# Nanobody mutations against a bacterial BLUF domain-containing protein

Target, a bacterial BLUF domain-containing protein (possibly a single domain of it): MRTIYQSTDDLGHTLRALKMTKEGHNDPVYMGLVIQDREVLFRTRENSSRDFVLQKIKEFVAGNATSLVSQPA

Starting binder, a 120-residue nanobody: QVQLVESGGGLVQAGGSLRLSCAASGSISSFRYMGWYRQAPGKQREVVATSSVSGTTNYADSVKGRFTISRDNDKNTVDLQMNNLKPEDTADYYCRALRRSGPGNFYQYWGQGTQVTVSS

Predicted starting complex, target first:
Amino acid sequence: MRTIYQSTDDLGHTLRALKMTKEGHNDPVYMGLVIQDREVLFRTRENSSRDFVLQKIKEFVAGNATSLVSQPA
Amino acid sequence: QVQLVESGGGLVQAGGSLRLSCAASGSISSFRYMGWYRQAPGKQREVVATSSVSGTTNYADSVKGRFTISRDNDKNTVDLQMNNLKPEDTADYYCRALRRSGPGNFYQYWGQGTQVTVSS
Repeated sequence: MRTIYQSTDDLGHTLRALKMTKEGHNDPVYMGLVIQDREVLFRTRENSSRDFVLQKIKEFVAGNATSLVSQPA
Repeated sequence: QVQLVESGGGLVQAGGSLRLSCAASGSISSFRYMGWYRQAPGKQREVVATSSVSGTTNYADSVKGRFTISRDNDKNTVDLQMNNLKPEDTADYYCRALRRSGPGNFYQYWGQGTQVTVSS
């Protein structure tokens, strides 16, 4: 598991992308994280596209995320 | 089910002040992250201020020193005190809250917004 992208905005949101090899697979997969105040606020699903996970974490910080966990009833 | 309702918007002259409130149907102590966002006409929504579970507050550079986010447990609100308002602060203001649903996963809640207009 290796960090391949990281940036922090003026509000302390750290956007991080991780590259990893999934069990039994040769091709890498990616995961995006949004971190603030040592808390993981958002984590993408694993995805084969680096750009996809980067887009999702940027959308989360901007408040435009459509991939968040569903709200409880 | 959590509901968030913003209030306190209105028309104010430049240099003036407003206090926005975000009332929650559940206890605000359950939110690990609370943020105020704004969207001006023709612009993308942007984050303005955040309050973390540890009590750490963070602000966009454009509002530092003028805006203060706070939690008011007596009123069960998360407030945004806005001082020295400028015409560029004109926007719809939204509160956003995150409640933990599991490790690294949060339920997200939005209010419907309150309009702030700052005239010069």

The site spanned the target's strands (His13, Gln36, Glu39 to Phe42, Leu68 to Ser70), a helix (Phe60 to Ala62) and neighboring loops. The nanobody met it with all three CDRs and part of its framework. Numbering is sequential along each chain, without an antibody numbering scheme.

All structures and binding effects were computed, and none was checked by experiment. Each trial mutated the template, meaning the best nanobody so far, and was compared with it.

## Trial 1: p.Tyr33Arg/p.Ser101Ile/p.Pro103Thr

This combination was expected to hurt binding. In CDR1, Tyr33 had hydrogen-bonded to target His13 and rested against target Gln36 and Leu41, a surface that flexible, charged arginine may cover poorly. In CDR3, Ser101 had no lasting contact, while the Pro103 backbone bonded to target Arg43. The variant could not be placed reliably.

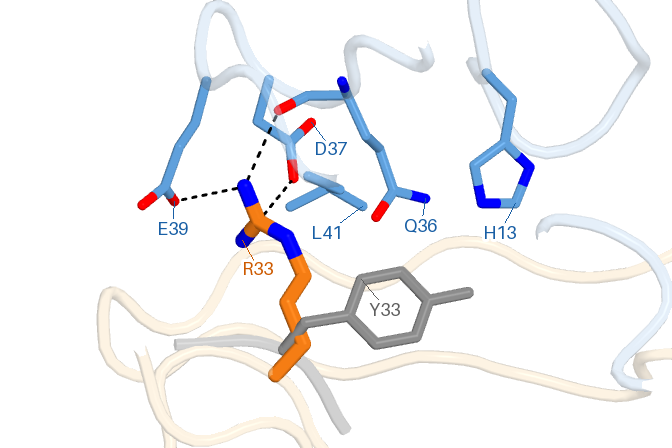
p.Tyr33Arg near target His13, Gln36 and Leu41, with the old side chain gray, the new one orange and target residues blue. The close-ups each come from a single predicted structure, whose polar contacts are dashed; the description keeps to bonds found in a majority of the models.

## Trial 2: p.Arg32Lys/p.Tyr33Gln/p.Arg96Tyr

The variant was predicted to bind much more weakly. Lysine kept the charge behind CDR1 Arg32's salt bridge to target Glu39, but glutamine removed the Tyr33 ring. CDR3 Arg96 had packed against target Phe60 and bonded to its backbone. No dependable pose emerged, so disruption at both patches was only an inference.

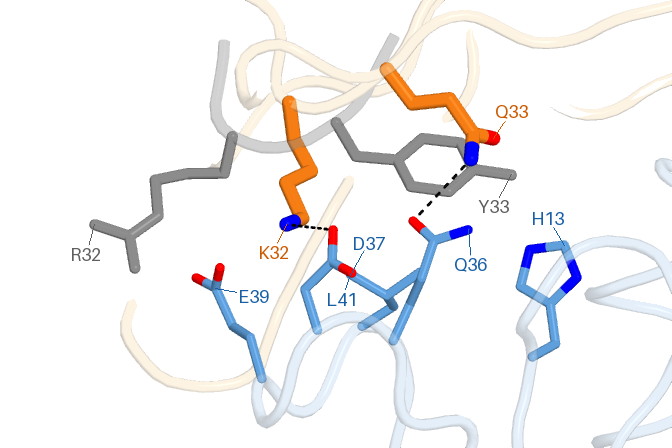
p.Tyr33Gln and p.Arg32Lys near target His13, Glu39 and Leu41.

## Trial 3: p.Asn58Ser/p.Arg96Lys/p.Gln108Asn

Weaker binding was predicted. Every side chain became smaller: CDR2 Asn58 had touched target Leu11, Arg96 target Phe60, and CDR3 Gln108 target Leu68. Lysine preserves charge but lacks arginine's flat, hydrogen-bonding guanidinium group. The new contacts remained uncertain.

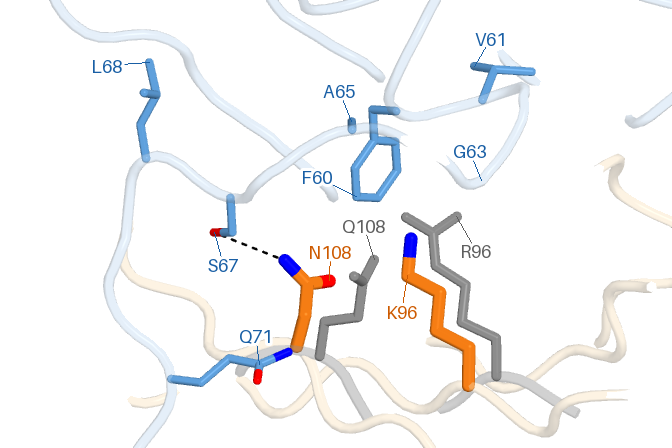
p.Gln108Asn and p.Arg96Lys near target Phe60 and Leu68.

## Trial 4: p.Leu98Phe/p.Tyr109Leu

These CDR3 mutations were expected to hurt. Leu98 had packed against target Phe60, and Tyr109 against target Gln71. A rigid ring at 98 might fit less well than leucine, though the lack of a credible pose left either mutation suspect.

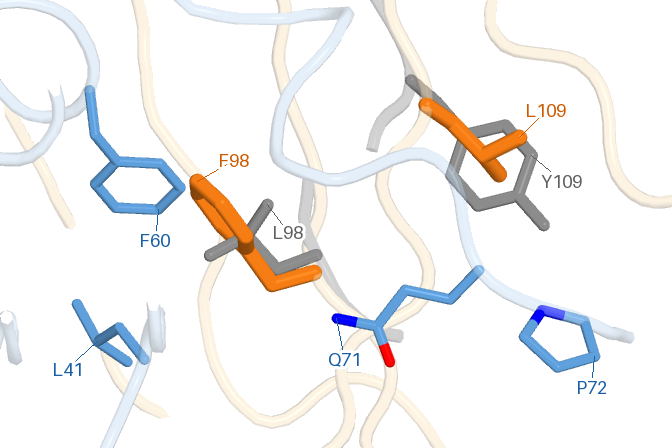
p.Leu98Phe and p.Tyr109Leu near target Phe60, Gln71 and Pro72.

## Trial 5: p.Ser54His/p.Thr56His/p.Leu98Trp

Predicted binding became far weaker. In CDR2, Ser54 had no stable partner and Thr56 lay against target Asp37. Rings replaced both, as well as the leucine beside target Phe60. Crowding was plausible, but the model was too uncertain to show it.

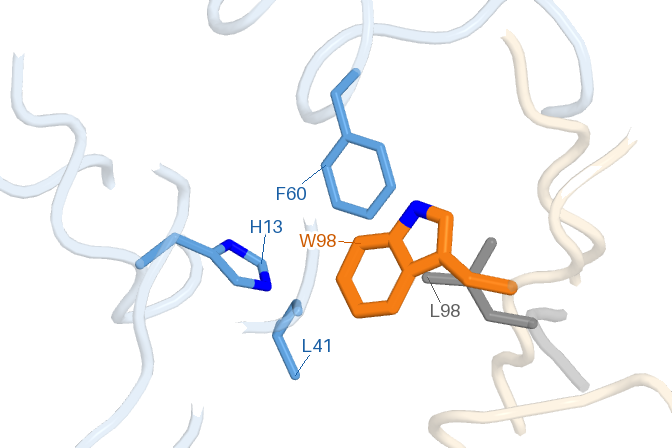
p.Leu98Trp near target His13, Leu41 and Phe60.

## Trial 6: p.Tyr33His/p.Tyr107Trp/p.Tyr109Ala

Replacing these tyrosines was expected to hurt. Histidine kept a ring at 33 but may not reach target His13 as tyrosine did. In CDR3, tryptophan enlarged the residue against target Val69, and alanine removed the ring against target Gln71. No trustworthy pose separated these effects.

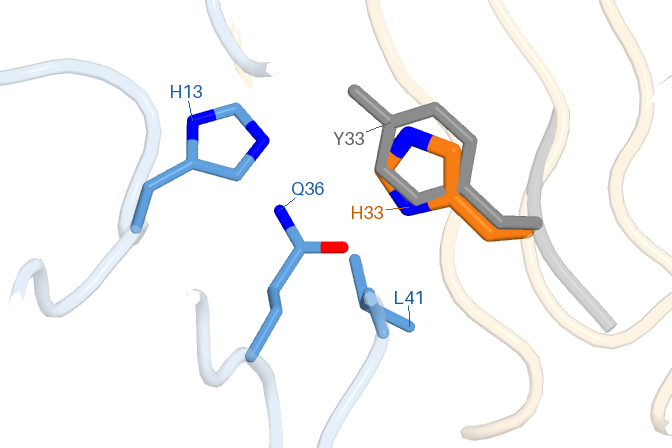
p.Tyr33His near target His13, Gln36 and Leu41.

## Trial 7: p.Thr50Trp/p.Ser52Arg/p.Arg96Gln

The model predicted weaker binding. In CDR2, Thr50 had hydrogen-bonded to target Gln36, and Ser52 had grazed target Asp37. Arginine at 52 offered a complementary charge, but tryptophan replaced a small hydroxyl-bearing residue, and Gln96 had less reach toward target Phe60. The binding geometry was unresolved.

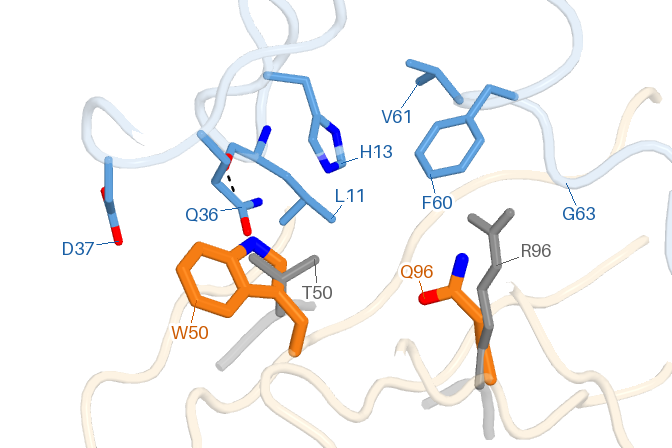
p.Thr50Trp and p.Arg96Gln near target Gln36 and Phe60.

## Trial 8: p.Asn58Val/p.Phe106Met/p.Tyr107Met

This set was expected to hurt binding. Asn58 had packed against target Leu11, CDR3 Phe106 against target Leu41, and Tyr107 against target Val69. Nonpolar replacements looked chemically reasonable for those partners, and without a reliable pose the decline went unexplained.

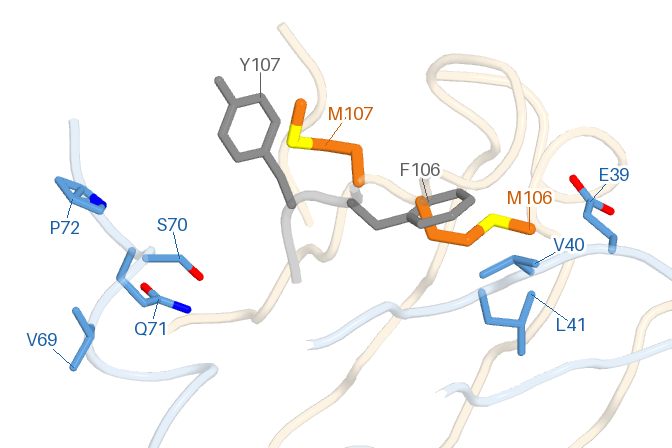
p.Phe106Met and p.Tyr107Met near target Leu41 and Val69.

## Trial 9: p.Asn58Ser/p.Tyr107Gly/p.Gln108Asn

Predicted binding was essentially unchanged, and the template was retained. Ser58 still touched target Leu11 and added a hydrogen bond to its backbone. Positions 107 and 108 lost their packing on target Val69 and Leu68. Possibly compensating, binder Tyr37 bonded to the target Val61 backbone and binder Phe106 reached target Glu39.

Trial 3 had shared p.Asn58Ser/p.Gln108Asn, which cast suspicion on p.Arg96Lys there, although Gly107 complicated the comparison.

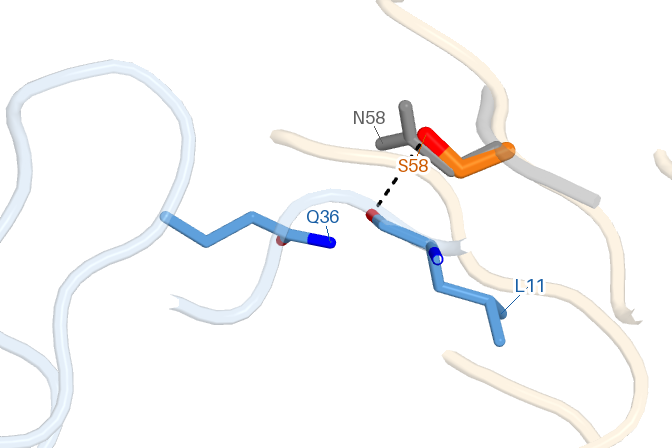
p.Asn58Ser near target Leu11 and Gln36.

## Trial 10: p.Leu98Trp/p.Tyr107Gln

The pair was predicted to bind more weakly and gave no convincing pose. Since losing Tyr107's ring against target Val69 had been tolerated in trial 9, bulky tryptophan beside target Phe60 seemed the likelier cause.

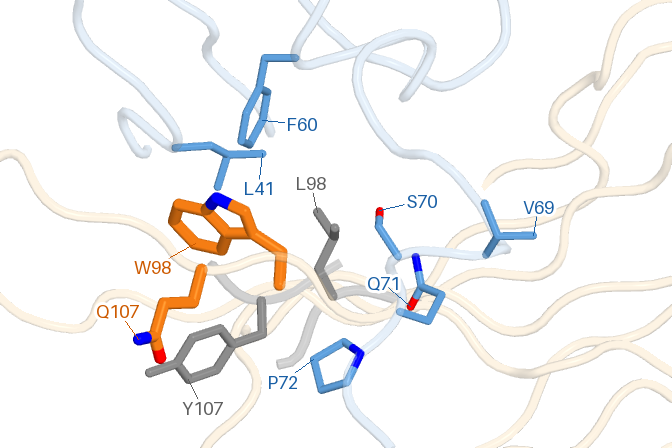
p.Leu98Trp and p.Tyr107Gln near target Phe60 and Val69.

## Trial 11: p.Ser52Glu/p.Gln108Leu

Both mutations together were expected to hurt. Glutamate put a negative charge where serine had brushed target Asp37, possibly causing repulsion. Leucine seemed compatible with target Leu68, Gln108's former partner, but its contacts could not be established.

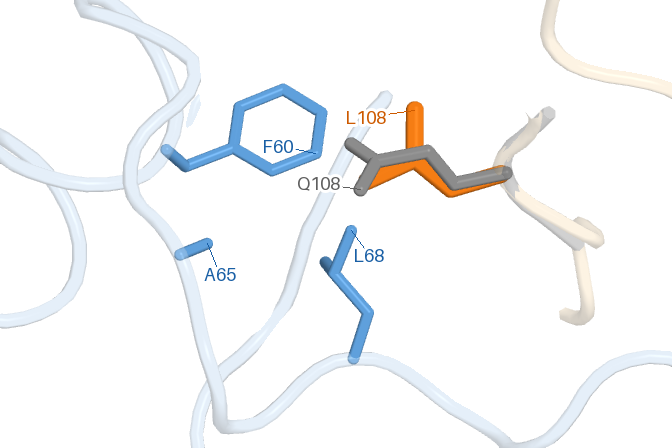
p.Gln108Leu near target Phe60, Ala65 and Leu68, with the variant laid onto the template's pose.

## Trial 12: p.Thr56Gly/p.Gly104Thr/p.Phe106Ile

This variant was predicted to bind more tightly and became the template. Gly56 only skimmed target Asp37, while binder Asn58 gained a hydrogen bond to that residue, perhaps because removing threonine made room.

In CDR3, Thr104 lost glycine's faint contact with target Val40 to Arg43. Ile106 merely grazed target Leu41 and Val69, whereas phenylalanine had packed on the former. Binder Tyr33 also left target Gln36. These mostly diminished contacts did not fully explain the gain.

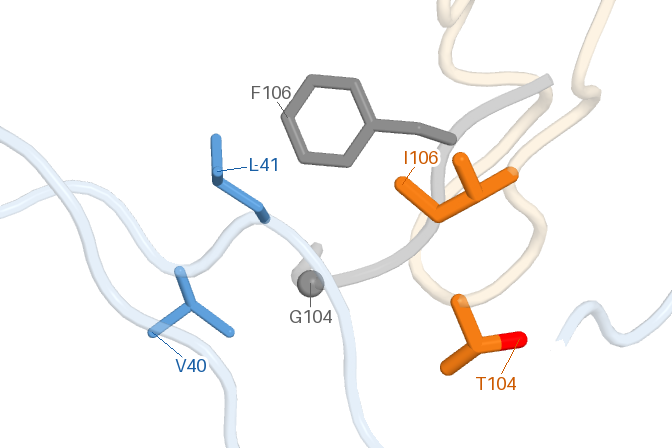
p.Phe106Ile and p.Gly104Thr near target Val40 and Leu41.

## Trial 13: p.Asn58Tyr/p.Arg96Lys/p.Tyr109Ser

The combination was expected to hurt badly. It replaced Asn58, now bonded to target Asp37; Arg96, bonded to the target Phe60 backbone; and Tyr109, now against target Pro72. Disturbing several anchors could explain the loss, but no secure pose confirmed this.

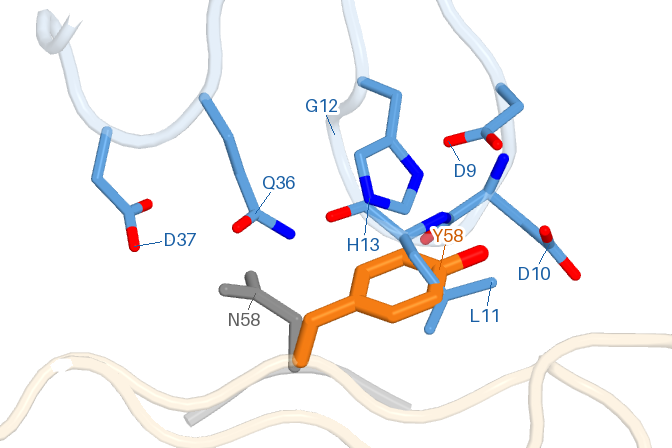
p.Asn58Tyr near target Leu11 and Asp37, with the variant laid onto the template's pose.

## Trial 14: p.Arg32Ile/p.Gln108Val

Tighter binding was predicted, and both mutations were carried forward. Ile32 traded the salt bridge to target Glu39 for packing against target Glu39 and Leu41. Val108 packed on target Phe60 instead of Leu68. Covering these hydrophobic residues may have outweighed the lost charge pair.

Elsewhere, binder Tyr33 regained target Gln36, and binder Thr50 packed on target Leu11 and bonded to its backbone. Binder Asn58 lost its bond to target Asp37, and binder Asp61 disengaged from target Asp10.

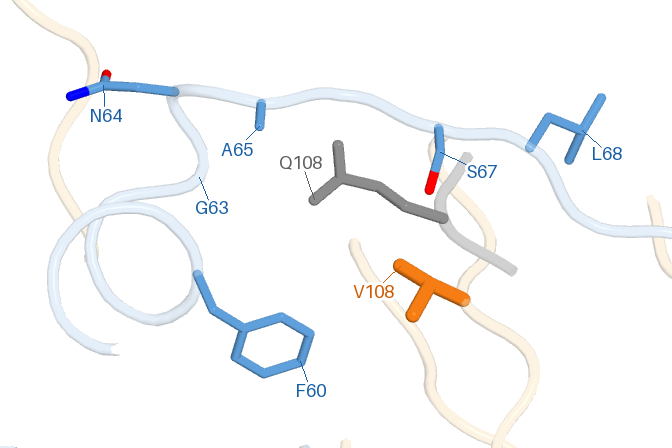
p.Gln108Val near target Phe60 and Leu68.

## Trial 15: p.Ile32Tyr/p.Asn105Arg/p.Val108Gln

These mutations were expected to help and formed the next template. The pose shifted. Tyr32 kept the packing on target Leu41 and added a hydrogen bond to its backbone, which isoleucine's side chain cannot make. In CDR3, Arg105 brushed target Leu68, where asparagine had no steady partner. The restored Gln108 gave up target Phe60 and only skimmed target Gly63, Ala65, Thr66 and Leu68.

Binder Asn58 and Asp61 recovered their bonds to target Asp37 and Asp10, respectively. Binder Tyr33 left target Gln36, Val47 left target His13, and Thr50 lost its bond to target Leu11. Tyr32 was a plausible contributor, but could not be credited alone.

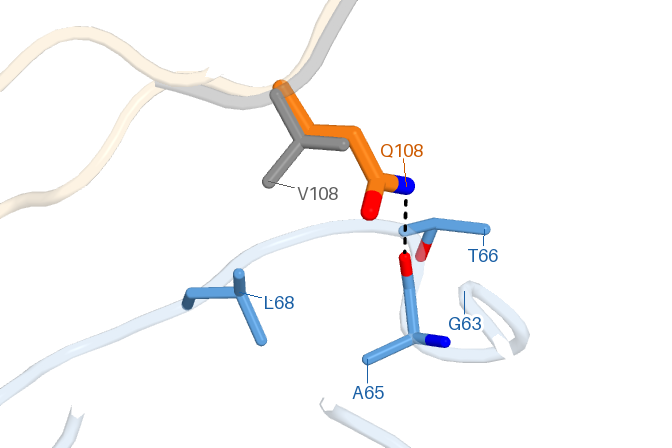
p.Val108Gln near target Gly63, Ala65, Thr66 and Leu68, with the old binder laid onto the new pose.

## Trial 16: p.Tyr59Phe/p.Arg100Trp/p.Ile106Val

The variant was predicted to bind more weakly and was discarded. CDR2 position 59 still only grazed target Asp10 and Leu11. In CDR3, Trp100 exchanged arginine's hydrogen bond to the target Val40 backbone for packing on target Ser70. Ile106 had by now packed against target Phe42, Leu68 and Ser70 and paired backbones with target Leu68; shorter valine kept only the Leu68 packing. The CDR3 losses probably drove the decline.

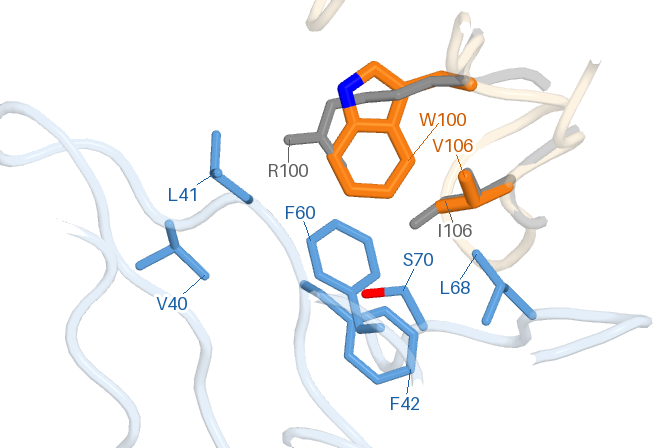
p.Ile106Val and p.Arg100Trp near target Val40, Phe42, Leu68 and Ser70.

## The final design

The trial 15 template was the best overall: QVQLVESGGGLVQAGGSLRLSCAASGSISSFYYMGWYRQAPGKQREVVATSSVSGGTNYADSVKGRFTISRDNDKNTVDLQMNNLKPEDTADYYCRALRRSGPTRIYQYWGQGTQVTVSS

It differed from the start by p.Arg32Tyr/p.Thr56Gly/p.Gly104Thr/p.Asn105Arg/p.Phe106Ile and was predicted to bind far more tightly, with moderate confidence in the interface.

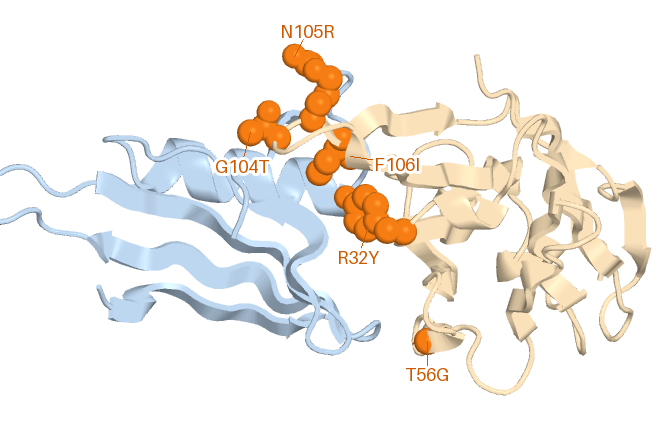
The final complex, with the target pale blue, the binder pale orange and side chains differing from the start as orange spheres.

## What this target wants from a binder

The predictions favored hydrophobic packing combined with hydrogen bonds to the target backbone, although no mutation was tested alone. In CDR1, they favored tyrosines at 32 and 33, covering target Leu41 and bonding to its backbone and to target His13, respectively. The starting salt bridges to target Glu39 were dispensable.

In CDR3, they favored Arg96 and Arg100 for reaching the backbones of target Phe60 and Val40, and medium-sized aliphatic residues for packing: Leu98 on target Phe60, and Ile106 on target Phe42, Leu68 and Ser70. Binder Thr104 and Ile106 paired backbones with target Ser70 and Leu68.

In CDR2, compact polar residues suited the site: Thr50 bonded to target Gln36, Ser54 to target Glu39, and Asn58 to target Asp37, with glycine at 56. Framework Tyr37, Arg45 and Trp110 held target Val61 to Gly63, while framework Val47 and Asp61 met target Leu11 and Asp10.

The predictions disfavored combinations that replaced binder Tyr33, Arg96 or Tyr109, put an aromatic ring at 98, introduced bulky or acidic residues among positions 50 to 58, or shortened Ile106 while replacing Arg100.